# Mutations in a minibinder against the bacterial toxin HigB-2

Target sequence: MVIKETSVFTKLVNELLDHESYRLLQLRLVADPEAGQLIPGTGGLRKIRWQGSGRGKRGGVRVIYYWAVREAVVLMLLMYGKNEQDDLTAAQKKVLVALVREEFR

Starting binder: QSSFAKSSKRGRAIFGMYAAFTAKLTGDETDEAKELFKDAREYLGDETAQKLKDNGDDIEEELDAVD

This is the structural model for those sequences.
């Protein structure tokens, strides 16, 4: 199993989550790539909440990823703060679905 | 650019739109996000790509219309 990041996600994780907290998230997903909750109507996008260490502790972050079972890839797609948005908009979901479909056809 | 999307013009356009929507979500439109969005403009047309970015319309309808 491989964890892959888009260049967009890499920038987000570096801005929003400390390295130790991200390593713990990676370990969690290696142990159980289905830990995140399926997002209905997306064909496999998952959301998991994660908590950074002390200073940036705005209740944590939400992480959107895709578990490509056949390819054995966890694709990290998006991260955002809890206070920035409650749920993905329909447009955001559709763009992420299109991206995943294009990469894993 | 990401190797994920480089296999096709359609894929690069989708990646550019994803980068643009992400920049809106975070409020941080970087030079990199602007460069990636050029791929969306090239495939969809400037007007269509900008409307999708601004309004959040259905990208799949617009992708299907290109062909």
């Amino acid at each position: 199993m491989v964890i892959k990041e888009t260049s967009v996600f890499t920038k987000l994780v570096n801005e929003l989550l400390d390295h130790e907290s991200y390593r713990l998230l990676q370990l969690r997903l290696v142990a159980d790539p289905e830990a995140g909750q399926l997002i209905p109507g997306t064909g496999g996008l998952r959301k998991i909440r994660w908590q950074g260490s002390g200073r940036g502790k705005r209740g944590g972050v939400r992480v959107i990823y895709y578990w490509a079972v056949r390819e054995a890839v966890v694709l990290m797609l998006l991260m955002y703060g809890k206070n920035e948005q409650d749920d993905l908009t329909a447009a955001q979901k559709k763009v992420l679905v299109a991206l995943v479909r294009e990469e894993f056809r | 650019q990401s190797s994920f999307a480089k296999s096709s013009k359609r894929g690069r356009a989708i990646f550019g739109m994803y980068a643009a929507f992400t920049a809106k979500l975070t409020g941080d439109e970087t030079d990199e996000a602007k460069e990636l969005f050029k791929d969306a403009r090239e495939y969809l047309g400037d007007e269509t790509a900008q409307k999708l970015k601004d309004n959040g319309d259905d990208i799949e309808e617009e992708l299907d219309a290109v062909d």

All structures and outcomes described here come from computation, and none was measured experimentally.

## Trial 1: F15T/Y18F/G56I

Predicted affinity is far lower, and the starting design remains the incumbent. Originally, binder F15 lies against target T6, V8 and L99, while binder Y18 fills a hydrophobic site and hydrogen-bonds to target T6 and the L77 backbone. The variant cannot be placed reliably. Losing a ring and a hydroxyl may be responsible, although G56I could contribute.

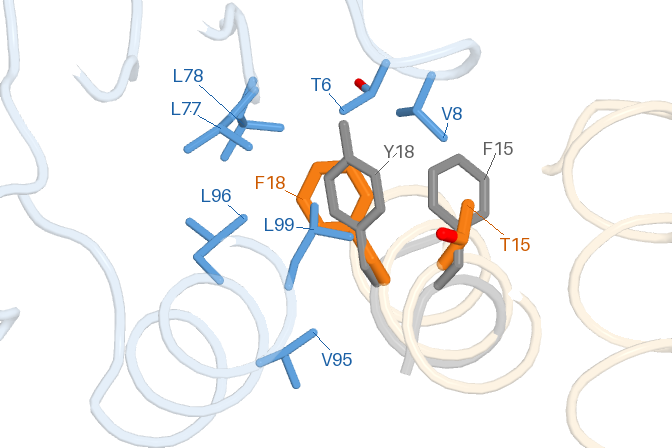
Y18F and F15T near target T6, V8, L77 and L99, with old side chains gray, new ones orange and target residues blue. Dashes in these pictures mark polar contacts in a single prediction; a bond that most other predictions lack is treated as absent in the text.

## Trial 2: F21M/L25I/T26I

This variant ranks higher and becomes the incumbent. Binder M21 keeps the contact with target V95 and exchanges A91 for Q92 and L96. Binder I25 sits against target Y80 and Q92, and I26 engages target L12, which threonine only grazed. Flexible methionine and an added nonpolar side chain plausibly fit this hydrophobic surface better, but their contributions are not separable.

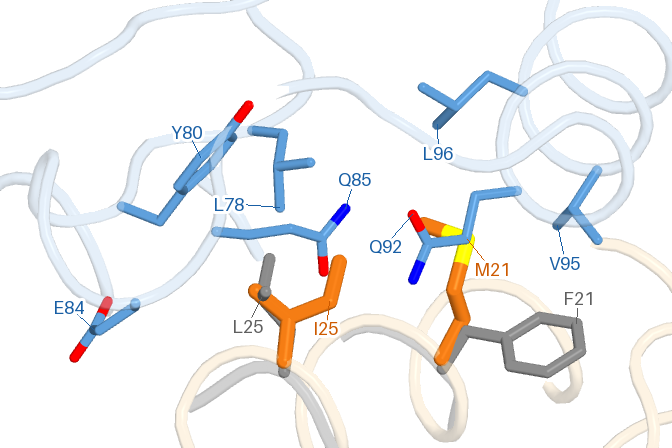
L25I and F21M beside target Y80, Q92, V95 and L96.

## Trial 3: G11M/D57S/D58S

The design ranks far below the incumbent and docks differently. Binder residue 11, formerly near target E102, now meets target L78, Y80, E84 and Q85. Neither serine holds a lasting contact, so binder D58's salt bridge to target K94 disappears. Either added bulk or lost charge could underlie the rearrangement.

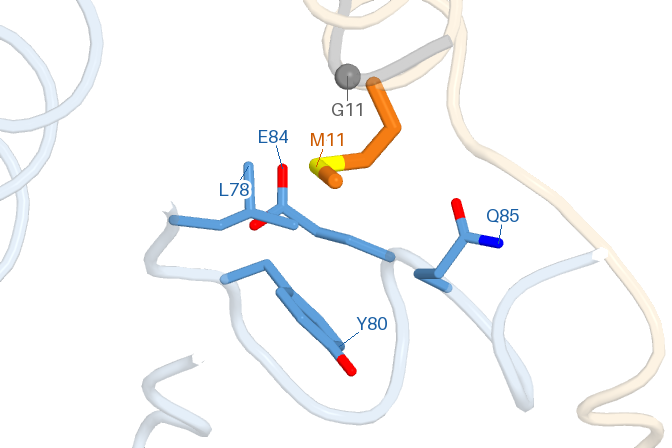
G11M with target L78, Y80, E84 and Q85, the old binder superimposed on the new pose.

## Trial 4: E32D/I59V

Predicted affinity falls, so neither mutation is kept. Binder D32 preserves the salt bridge to target K11, and V59, in helix 4, still rests on target K94 and V95. Both side chains are shorter and may fit less snugly, but the contacts do not explain the decline.

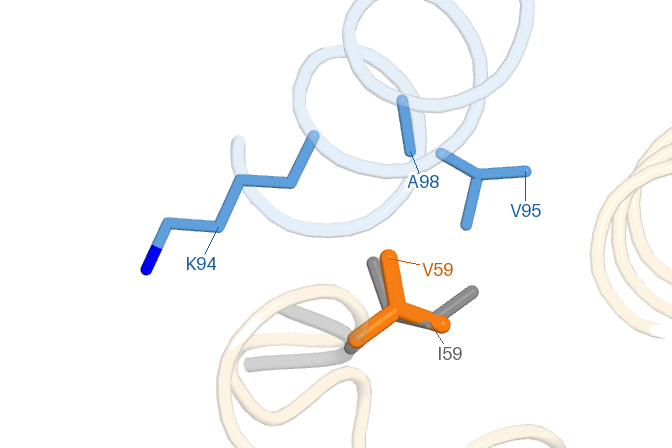
I59V against target K94, V95 and A98.

## Trial 5: G11A/E60D

The ranking is essentially unchanged, and the incumbent stays. Binder A11 adds packing against target E102, whereas the shorter D60 loses the salt bridge to target R101. Binder F4 also loses contact with target K4, E5 and T6. Gains and losses may cancel, or each may matter little.

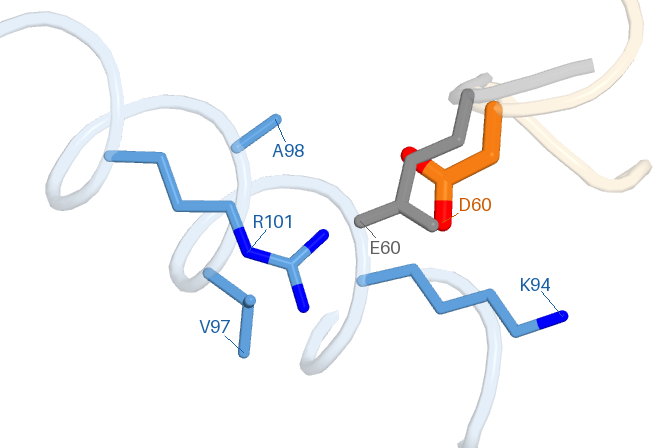
E60D near target K94, A98 and R101.

## Trial 6: I25L/L63F

Predicted affinity stays about level, and the variant is set aside. Leucine at binder position 25 keeps target Y80 and trades Q92 for L78 and Q85. Binder L63 only brushed target A98, and phenylalanine finds no steady partner. Position 25 appears to accept either aliphatic isomer here.

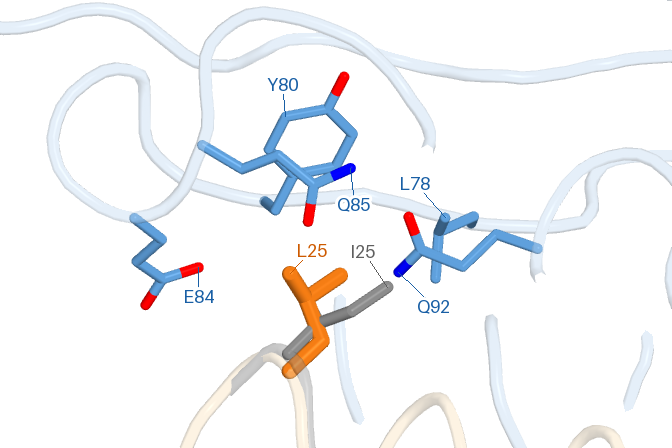
I25L among target L78, Y80, Q85 and Q92.

## Trial 7: I25W/T30Y

This pair ranks lower, leaving the incumbent in place. Binder W25 extends to target L78, E84 and Q85 as well as Y80 and Q92, and Y30 now leans on target K11. However, binder F4 and A5 lose some packing. The larger rings may disturb how the binder sits, offsetting their added contact.

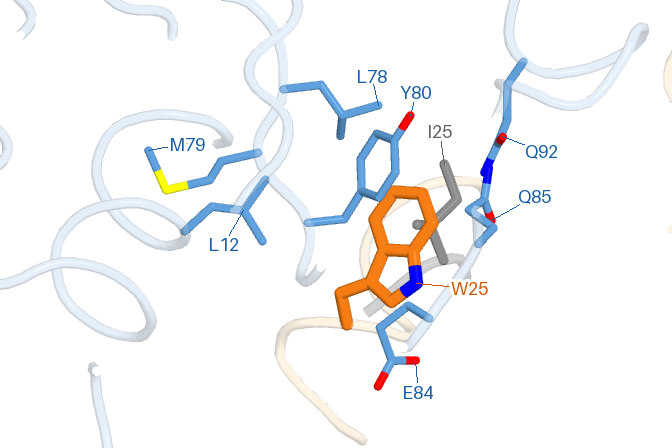
I25W with target L78, Y80, E84, Q85 and Q92, the old binder overlaid on the new pose.

## Trial 8: F15Y/G56A

Predicted affinity rises, giving a new incumbent. Binder Y15 retains the ring's contacts with target T6 and V8, reaches L99, and hydrogen-bonds to the side chain and backbone of target S7. Binder A56 makes no steady contact. The hydroxyl is the likelier source of the gain, although alanine could help by stiffening its loop.

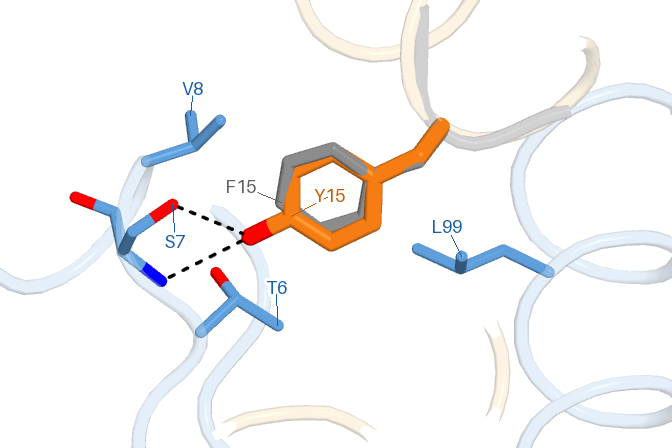
F15Y beside target T6, S7, V8 and L99.

## Trial 9: M17I/T22V

The variant ranks higher and takes over as incumbent. Binder I17 packs against target V95, which methionine had only skimmed in the previous incumbent. Binder V22 meets target V8, L12 and L78, just as threonine did. Replacing a hydroxyl with a methyl probably lowers the cost of burial among these nonpolar residues, though neither mutation is tested alone.

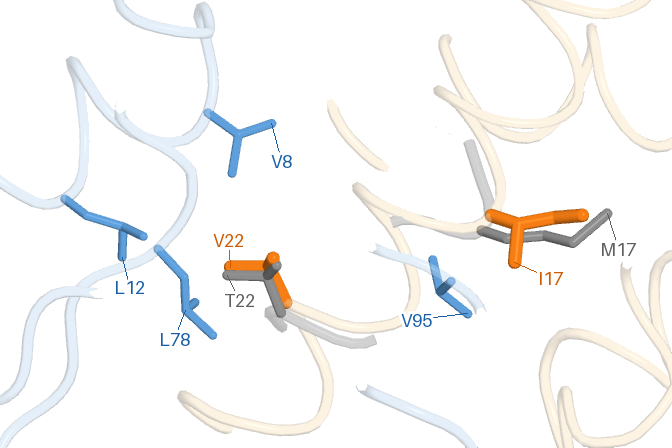
T22V and M17I with target V8, L12, L78 and V95.

## Trial 10: Q1S/R10Q/G11E

Predicted affinity drops steeply, and the mutations are discarded. Binder R10 formed a salt bridge with target E102, which neutral glutamine cannot maintain, and binder E11 brings a negative charge beside that same glutamate. Attraction thus appears to give way to repulsion. Binder A5 also loses its backbone hydrogen bond to target E103, while position 1 remains peripheral.

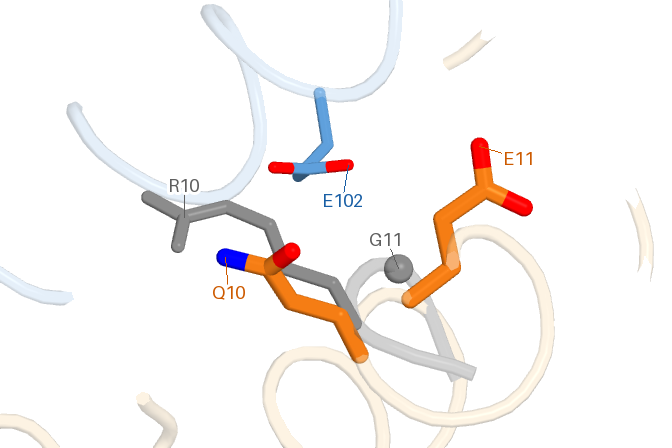
R10Q and G11E next to target E102.

## Trial 11: Y15F/I25L

The incumbent holds, as this variant ranks much lower. Binder F15 loses the hydrogen bonds to target S7 and retains only V8, while L25 shifts from target L78 and Q92 to Y80. Because I25L was tolerated in trial 6, the missing hydroxyl is the stronger suspect. Earlier incumbents did carry F15, however, so the size of the loss may depend on the surrounding mutations.

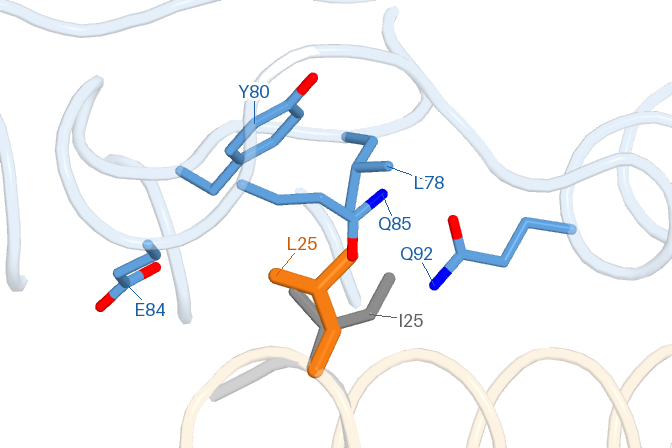
I25L near target L78, Y80 and Q92.

## Trial 12: F4H/I17P

Predicted affinity is much lower, with no dependable pose, and the variant is dropped. Binder F4 had covered target K4, E5, T6, L75 and E103, and I17 had met target V95. Proline lacks the amide hydrogen needed within a helix and probably distorts helix 1. The more polar histidine may add to the loss.

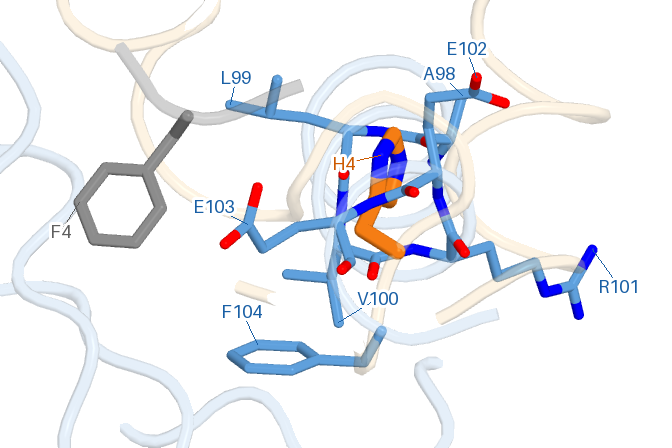
F4H with target residues A98 to F104, the variant superimposed on the earlier design's pose.

## Trial 13: A5S/Y18I

This design ranks far lower and is not retained. Binder I18 touches target V8, V95 and L99, but loses tyrosine's reach to L77 and L96 and its hydrogen bonds to T6 and L77. Binder S5 lacks the backbone bond that A5 made to target E103. Together with trial 1, this suggests that the site favors a long aromatic side chain with a polar tip.

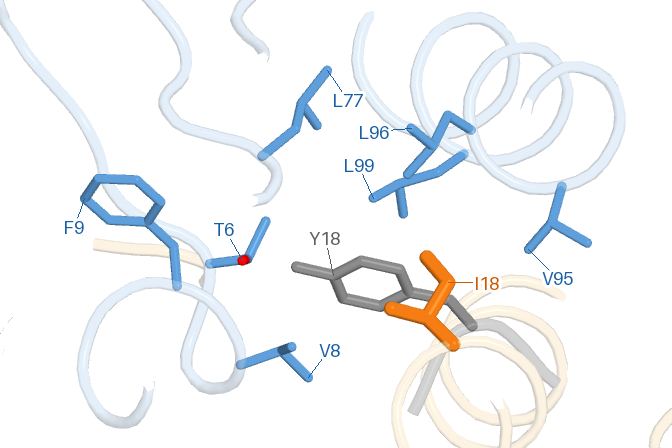
Y18I among target T6, V8, L77, V95, L96 and L99.

## Trial 14: T30S/I59S

A large fall in predicted affinity leaves the incumbent unchanged. Binder I59 lay against target K94 and V95, whereas serine scarcely reaches V95. Nearby, binder D57 loses its backbone bond to target K94, and E60 its salt bridge to target R101. Since binder T30 was marginal to the interface, the loss of a hydrophobic support for helix 4 is the likelier cause.

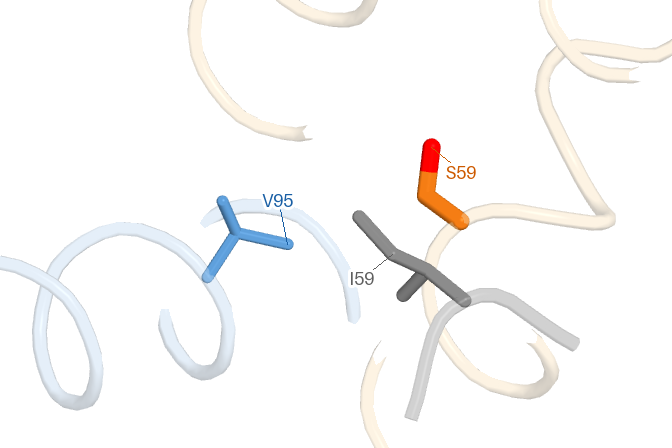
I59S beside target V95, with the old binder laid over the new pose.

## Trial 15: A5V/A56E/I59L

The variant ranks lower and is passed over. Binder V5 keeps the backbone bond to target E103 and adds packing on L99 and E103, but neighboring F4 loses target K4 and L75. Binder E56 has no steady partner, and L59 keeps target V95 while losing K94. As in trial 4, isoleucine's particular shape may matter at position 59.

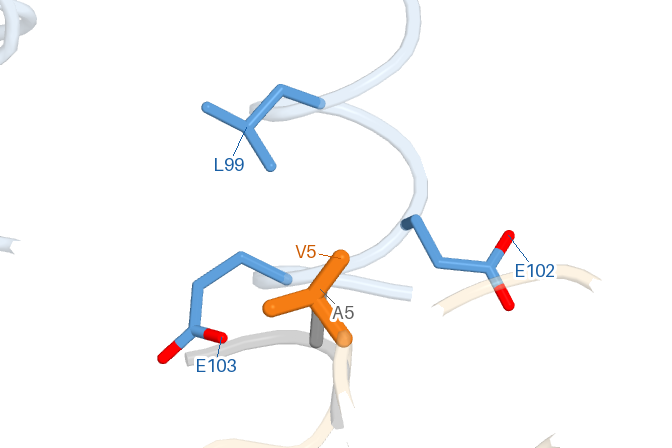
A5V against target L99, E102 and E103.

## Trial 16: F4R/G11Y/A56Y

Predicted affinity declines sharply and the pose shifts, so the incumbent stands. Binder Y11 gains contacts with target L99, E102 and E103, and Y56 with target A91, Q92 and V95. Yet binder R4 retains none of phenylalanine's contacts, and binder A5 and S8 lose their hydrogen bonds to target E103 and E102. The new rings may wedge the binder out of position while its N-terminal anchor is lost.

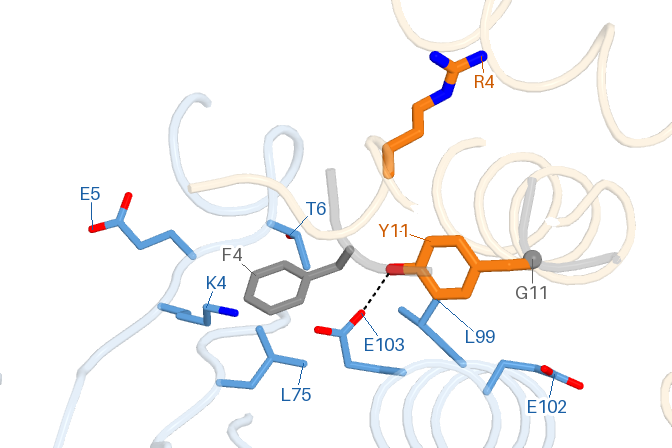
F4R and G11Y with target K4, T6, L75, L99, E102 and E103.

## The final design

The best design is that of trial 9, carrying F15Y/M17I/F21M/T22V/L25I/T26I/G56A. It ranks far above the starting binder, and its interface is predicted with confidence.

Final binder: QSSFAKSSKRGRAIYGIYAAMVAKIIGDETDEAKELFKDAREYLGDETAQKLKDNADDIEEELDAVD

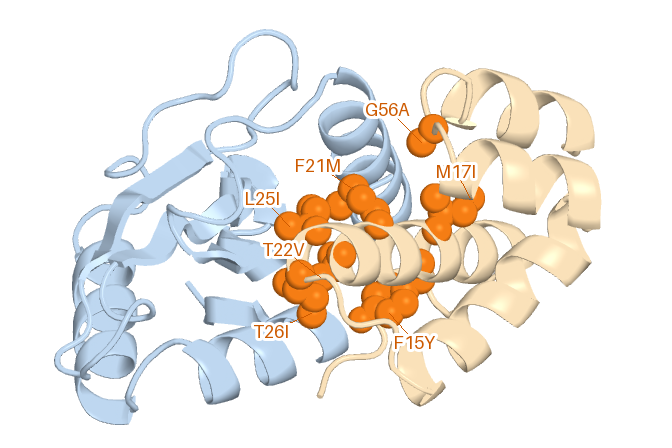
The final complex, with the target pale blue, the binder pale orange and side chains that differ from the start as orange spheres.

## What HigB-2 wants from a binder

The predictions favor a binder whose helix 1 presents a largely hydrophobic face to target V8, L12, L78, V95, L96 and L99. Binder I14, I17, M21, V22, I25 and I26 supply nonpolar side chains of moderate size. Tyrosines at binder positions 15 and 18 combine packing with hydrogen bonds, the first to target S7 and the second to target T6 and the L77 backbone.

Around this core, the models favor phenylalanine at binder position 4, against target T6 and L75, and isoleucine at 59, against target K94 and V95. Binder A5 and S8 hydrogen-bond to target E103 and E102, respectively. Binder R10 pairs with target E102, while the salt bridge from binder E60 to target R101 appears more dispensable.

Since mutations were always tested in combination, the cautions are inferences. The predictions disfavor anything larger than alanine at binder positions 11 and 56, negative charge beside target E102, proline within helix 1, polar replacements at 4 or 59, and removal of either tyrosine hydroxyl. Bulky rings that add local contacts are not favored when established contacts are lost elsewhere.